A tryptophan in a loop, next to a proline and close to two valines, marks this site on a blue (type 1) copper domain-containing protein from Nitrososphaerota. The binder is a nanobody, and both chains are numbered sequentially, without antibody numbering. Every structure and change in binding described here is predicted, not measured.

Target sequence: MEEAPMEEAPMEEAPMEPETVEVSIPKGTSTPGCEANEKCFIPSTVTTSVGSTVIWTNDDSAAHTVTSGTAVNGPDGVFDSSILMSGKTFEHTFDEAGSYDYFCVVHPWMTGKVIVV

Starting nanobody: QVQLVESGGGLVQAGGSLRLSCAASGATSSLFLITWFRQAPGKEREFVAAVWWKTGVTTYLPSVKGRFTISRDNAKNTVYLQMSSLKPEDTAVYYCGGFARLGLSGPREKMYWGQGTQVTVSS

Here is the predicted structure of the unmutated complex.
């Protein structure tokens, strides 16, 4: 008669392992409209773990930026792609937990967020 | 409720300088960002420089950084683009754009555009 193995109870949520997450800047975002449905960056909110890398791809034909901060207050200096041309990528590795708002300097209605746990 | 009027364009030799002005009028207290864009014939509109109204923080297109300076005169509600070391590829219509936050509900940013001012750089 074999006893079932003692199952280790989950003590608390373990930190998620670092991952790579992709975000698209889709076609048509250089004109207003995408912000109404949070589709200027897809996905518009990324939740990931400390140590993870997010890769943004500019799938639009217009140039954009991925700039940490908010449009009203401006860049906060945490990350900034500068001008990101069509088809180019920008990546950032998040080494500290927190909530990171970002936007496009060229098209300030375009906003997104990375939540790092 | 905000009007933006550009001026200061013209014909200039390569290596020369121009200062563009963007005069803001109306409900200007709601402006948080003034941006210069340019558009050459057959090309898409291109970001050039921006200044945040409250903080004075600036951002530049990399190809103009060190040659162009954006600034604000608080007393005149006017933003300037000082252009130096001009090149034929800087030829374009330059537009001033303004972004304003209106009210407290939802995303209430509104964009205002000027009519544009022509800059022509001859070789």
């Amino acid at each position: 008669m074999e006893e079932a193995p003692m199952e280790e109870a989950p003590m608390e949520e373990a930190p998620m392992e670092p991952e790579t997450v992709e975000v698209s800047i889709p076609k048509g975002t250089s004109t207003p409209g995408c912000e109404a449905n949070e589709k200027c960056f897809i996905p518009s909110t990324v939740t990931t773990s400390v140590g993870s890398t997010v890769i943004w791809t500019n799938d639009d034909s217009a140039a954009h930026t991925v700039t940490s901060g908010t449009a009203v207050n401006g860049p906060d200096g945490v990350f900034d792609s500068s001008i990101l041309m069509s088809g180019k990528t920008f990546e950032h590795t998040f080494d500290e937990a927190g909530s990171y708002d970002y936007f496009c300097v060229v098209h300030p209605w375009m906003t997104g967020k990375v939540i790092v746990v | 409720q905000v009007q933006l009027v550009e001026s200061g364009g013209g014909l200039v030799q390569a290596g020369g300088s121009l200062r563009l002005s963007c005069a803001a009028s109306g409900a200007t207290s709601s402006l948080f960002l003034i941006t210069w864009f340019r558009q050459a014939p057959g090309k898409e509109r291109e970001f050039v420089a921006a200044v945040w109204w409250k903080t004075g923080v600036t951002t530049y297109l990399p190809s103009v950084k060190g040659r162009f300076t954006i600034s604000r005169d608080n007393a005149k509600n006017t933003v300037y683009l000082q252009m130096s070391s001009l090149k034929p590829e800087d030829t374009a219509v330059y537009y001033c754009g303004g972004f304003a936050r209106l009210g407290l509900s939802g995303p209430r940013e509104k964009m205002y555009w000027g009519q544009g001012t022509q800059v022509t750089v001859s070789s």

At the start, binder W52 in CDR2 hydrogen-bonds to the backbone of target A71 and lies against G74, P75, F103 and V105. The nanobody's framework covers target I83, V105 and V106, while CDR1 and CDR3 reach P32, A71, V72, P108 and the tryptophan, W109. Each candidate is compared with the parent sequence, the best design so far.

What does F32Y in CDR1 do? The candidate is predicted to bind more tightly and becomes the parent sequence. The ring keeps target A71 and V72 and now also touches P108, probably through the added reach of its hydroxyl.

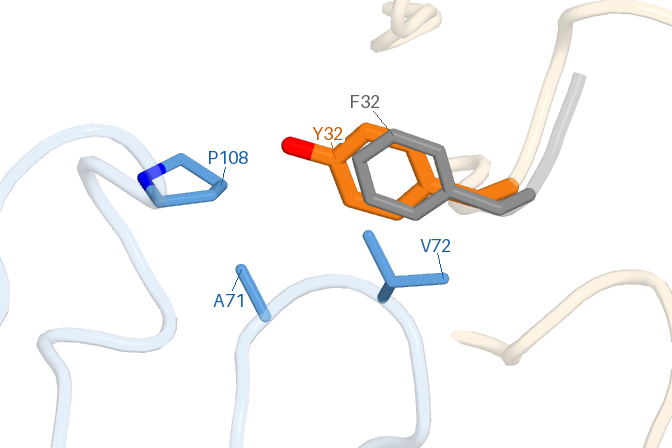
F32Y is shown with the old side chain in gray, the new one in orange, and target A71, V72 and P108 in blue. Here and below, any dashes link polar atoms that lie close in one sampled model; only those that persist from model to model count as bonds in the text.

How do Y32F, L33Q, F99R and R101F fare together? Predicted binding is much weaker. Binder Q33 and R99 gain hydrogen bonds to the backbones of target V105 and V106, respectively. However, position 32 loses target P108, position 99 loses W109, and binder M111 leaves P32 and W109. The new polar contacts apparently cannot replace this nonpolar packing.

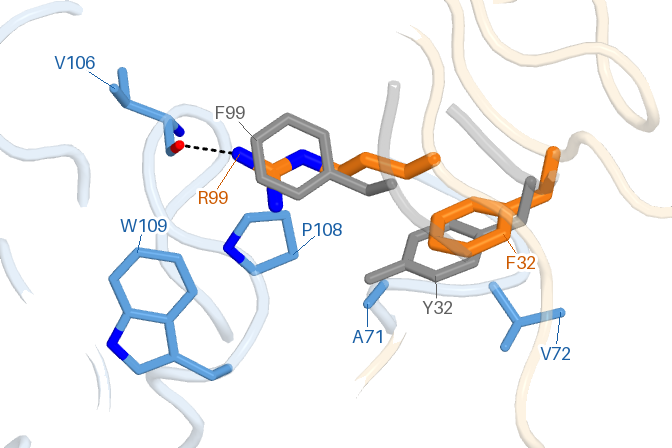
F99R and Y32F are shown with target A71, V72, V106, P108 and W109.

What about F99P alone, in CDR3? This candidate is predicted to bind much more weakly. The phenylalanine rests on target P108 and W109, whereas the proline variant cannot be placed reliably. Proline removes the aromatic ring and restricts the backbone, and either could matter.

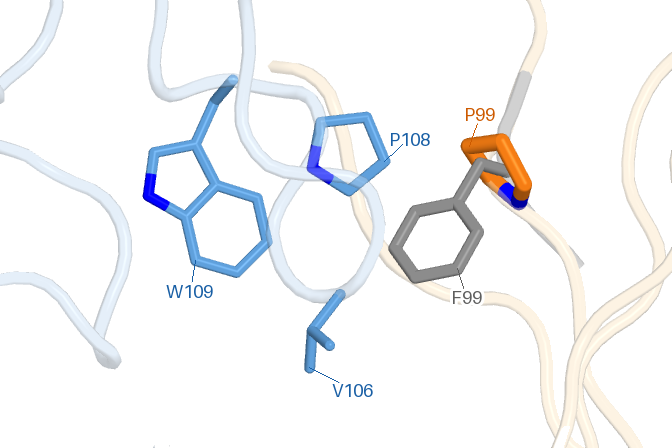
F99P is shown with target V106, P108 and W109.

What follows from Y32R, A50G, V57I and F99Y? Much weaker binding is predicted, with no dependable model of the complex. In the parent sequence, Y32 touches target A71, V72 and P108, V57 touches P75, and F99 touches P108 and W109. A charge at position 32 may suit that nonpolar patch poorly, but its effect is not isolated.

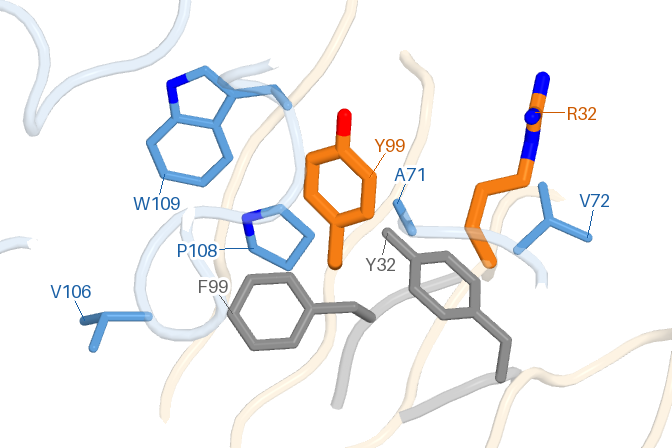
F99Y and Y32R appear beside target A71, V72, V106, P108 and W109.

How does T55A combine with F99P? The pair is predicted to bind much more weakly, and its placement is uncertain. Binder T55 only grazes target N73, and F99P alone suffices for a large loss, so the proline is the likely cause.

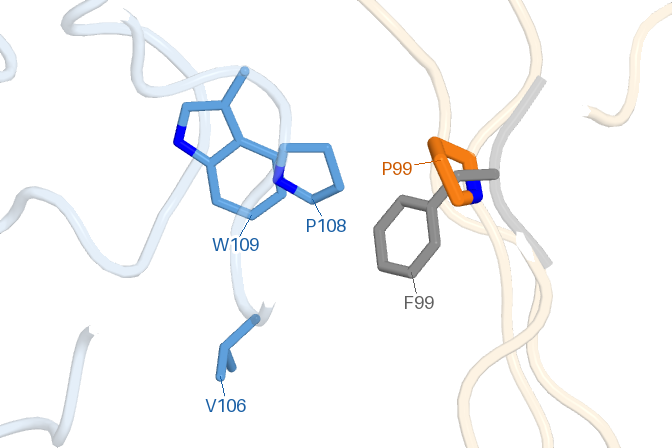
F99P appears beside target V106, P108 and W109.

What happens with Y32K, L33K, W52R and T59K? The nanobody is expected to bind much more weakly, and no trustworthy arrangement emerges. Four positive charges replace side chains that cover target A71, V72, P75, F103, V105 and P108, a surface that probably offers them little compensation for leaving water.

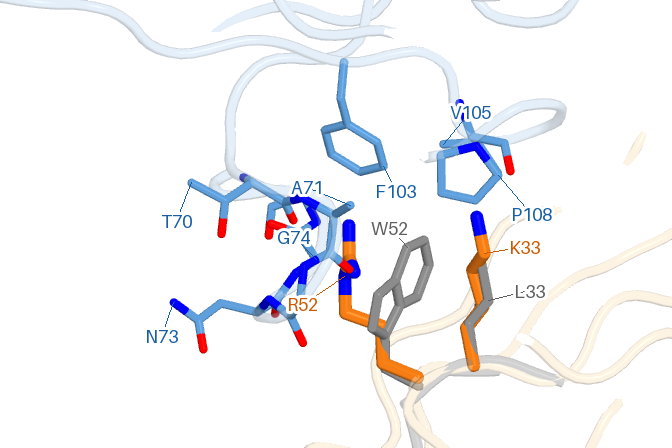
W52R and L33K, laid onto the earlier pose, are shown with target T70 to P75, F103, V105 and P108.

What comes of W53L, V57T, K110Y and M111Y? This candidate is predicted to bind more tightly, and all four substitutions carry forward. Binder Y111 keeps methionine's contacts with target P32 and W109, perhaps fitting their rings better. Binder positions 53 and 110 have no steady contact before or after, T57 eases off target P75, and Y32 loses P108. The contacts do not clearly explain the gain.

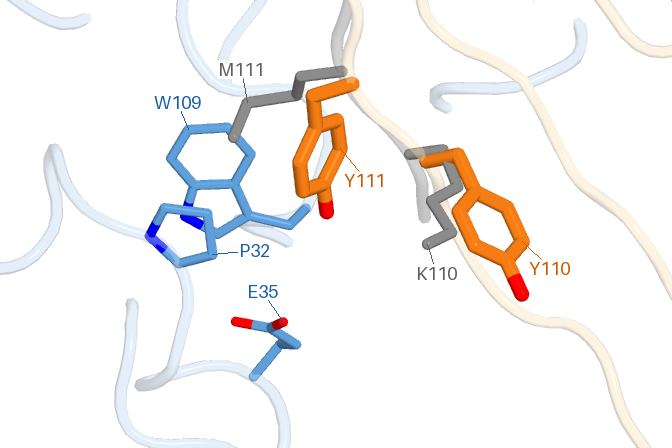
M111Y and K110Y are shown with target P32, E35 and W109.

How do L33V and K54T affect binding? The prediction is that it weakens. The shorter V33 loses target P108, while binder T54 and T55 gain hydrogen bonds to the backbones of target V72 and N73. Extra hydrogen bonds again bring no net benefit, though neither substitution can be singled out.

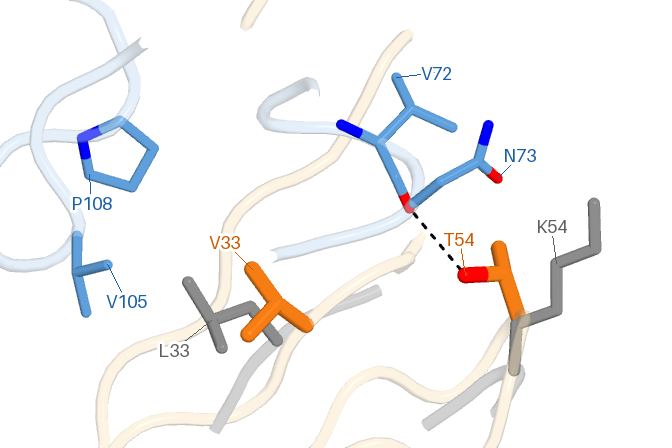
K54T and L33V appear with target V72, N73, V105 and P108.

What do T55I and Y111P do? The candidate is predicted to bind more weakly. Position 55 grazes target N73 either way, but P111 gives up the tyrosine's hold on target P32 and W109, and binder R101 leaves V72. Lost CDR3 packing is the likelier explanation.

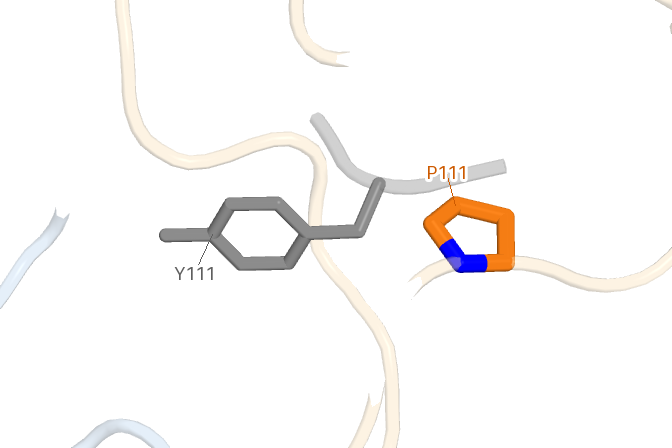
Y111P is shown with the old binder laid onto the new pose.

How does W52L fare with T59I? Binding is predicted to be much weaker, with no reliable placement. Binder T59 only brushes target V105, whereas W52 bonds to the A71 backbone and spans N73, G74, P75, F103 and V105. Leucine lacks both the broad ring and its hydrogen-bond donor, which plausibly accounts for the loss.

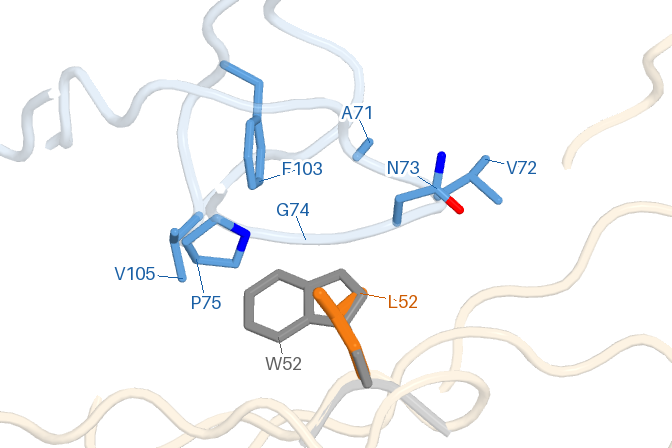
W52L, laid onto the earlier pose, is shown with target A71 to P75, F103 and V105.

What about Y32F, L33P, W52I and Y111T? This nanobody is predicted to bind much more weakly. Its new contacts are uncertain, but the substitutions remove the rings at binder positions 52 and 111, which cover separate target patches around P75 and W109. Proline may also distort CDR1.

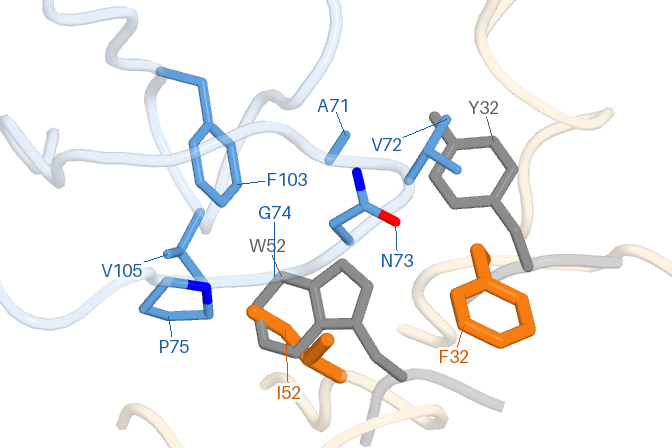
W52I and Y32F appear with target A71 to P75, F103 and V105.

What results from L33S and A100T? The candidate is predicted to bind much more tightly and becomes the parent sequence. S33 gives up leucine's contact with target P108, and neither new side chain touches the target steadily. Instead the nanobody shifts: its T55 settles against target N73 and bonds to that backbone, and T57 meets P75, while Y32 loses A71 and R101 loses V72. The benefit is probably indirect, through how the loops sit, and cannot be assigned to either substitution alone.

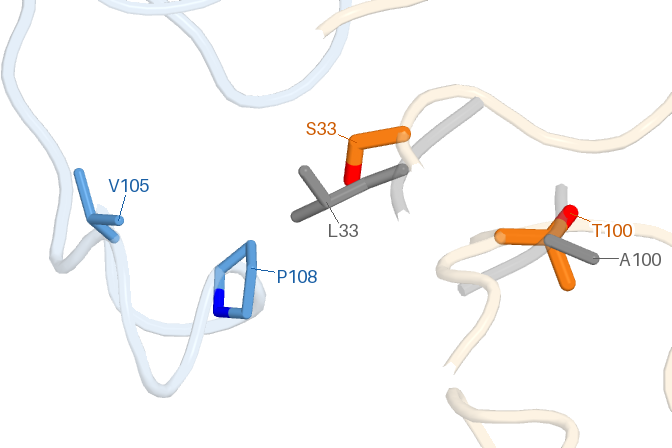
L33S and A100T are shown with target V105 and P108.

What is the effect of Y32F, T55Q, R108T and Y110T? Much weaker binding is predicted. In the current parent sequence, binder R108 lies against target P32 and G33, while Y110 covers P32, E35 and W109 and hydrogen-bonds to E35. Neither threonine keeps these contacts. Binder F32 still touches target V72 and Q55 bonds to N73, so the shortened CDR3 side chains seem the main cost, although binder K54 also loses its bond to N73.

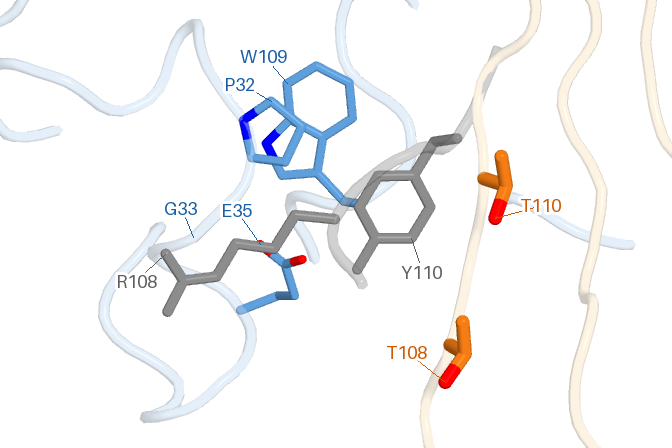
Y110T and R108T appear with target P32, G33, E35 and W109.

How do Y110L and Y111M fare? The pair is predicted to bind much more weakly. L110 loses the tyrosine's contacts, and binder R108 leaves target P32 and G33. Y111 bonds to the backbone of target V106 and rests on P108 and W109, whereas M111 merely brushes W109. Despite some new contacts elsewhere, this patch appears to prefer rings that can also hydrogen-bond.

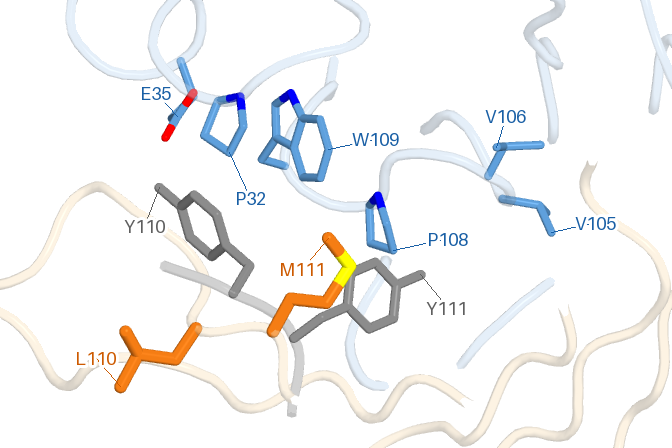
Y111M and Y110L are shown with target P32, E35, V105, V106, P108 and W109.

What happens with T57S and R101Y? Predicted binding is about unchanged, and the parent sequence stays. S57 has a lighter hold on target P75, and Y101 trades arginine's faint contact with W109 for faint ones with target A71, V72, P108 and T111. Both binder positions seem peripheral here.

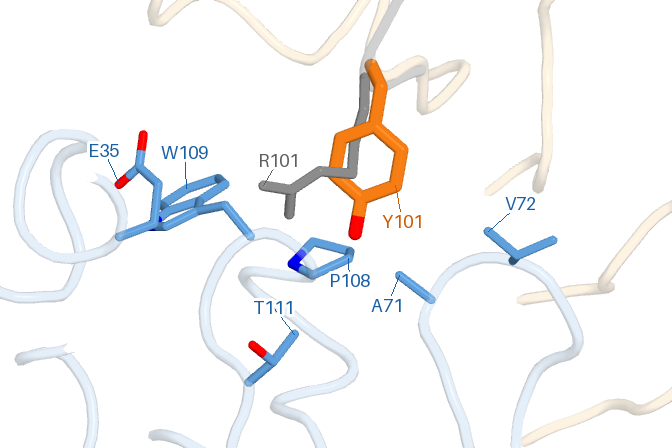
R101Y appears with target E35, A71, V72, P108, W109 and T111.

What do W52H and R101I bring? The candidate is predicted to bind more weakly. Histidine keeps the bond to the backbone of target A71 and adds one to that of G74, but no longer reaches F103 or V105, and binder T55 lets go of N73. Position 101 remains marginal, so the smaller ring is the likely cause.

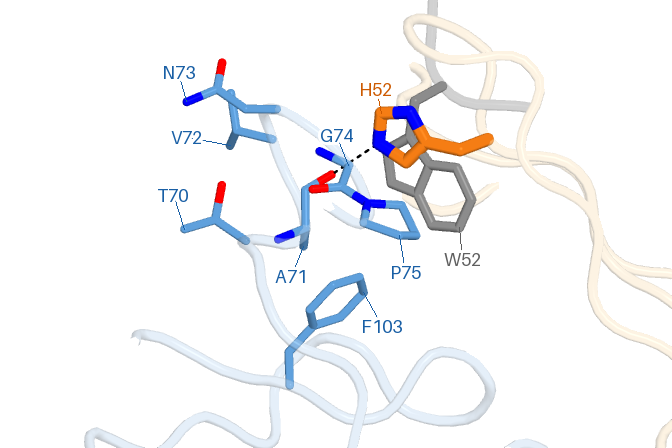
W52H is shown with target T70 to P75 and F103.

The best design overall carries F32Y, L33S, W53L, V57T, A100T, K110Y and M111Y. It is predicted to bind much more tightly than the start, and its interface is modelled with confidence.

Final nanobody: QVQLVESGGGLVQAGGSLRLSCAASGATSSLYSITWFRQAPGKEREFVAAVWLKTGTTTYLPSVKGRFTISRDNAKNTVYLQMSSLKPEDTAVYYCGGFTRLGLSGPREYYYWGQGTQVTVSS

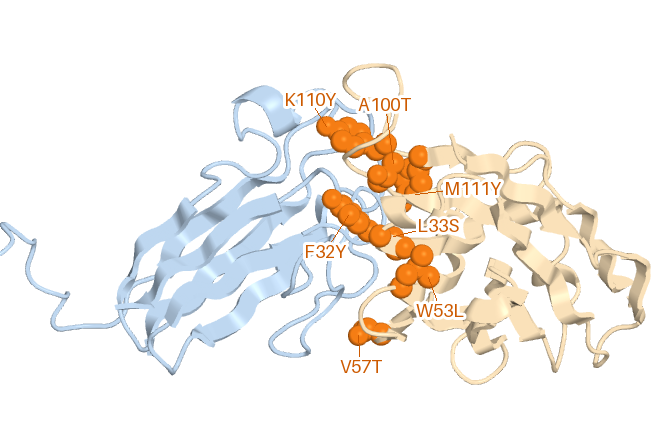
The final complex is shown with the target in pale blue, the binder in pale orange, and side chains that differ from the start as orange spheres.

The predictions favor aromatic side chains on two target patches. On one, binder W52 offers a hydrogen bond to target A71 and a ring broad enough to reach F103 and V105, supported by polar K54 and T55 at target N73 and by Y32 at V72. On the other, binder F99, Y110 and Y111 cover target P32, P108 and W109, with the tyrosines bonding to E35 and the V106 backbone, and the long binder R108 reaching P32 and G33. Framework F47, T59 and L61 cover the nonpolar target residues V105, V106 and I83.

The predictions also favor binder S33 and T100 as a pair, although neither makes a steady contact. They disfavor proline at binder position 99, and combinations that shrink positions 52, 110 or 111, put positive charges over the nonpolar surface, or trade ring packing for extra hydrogen bonds.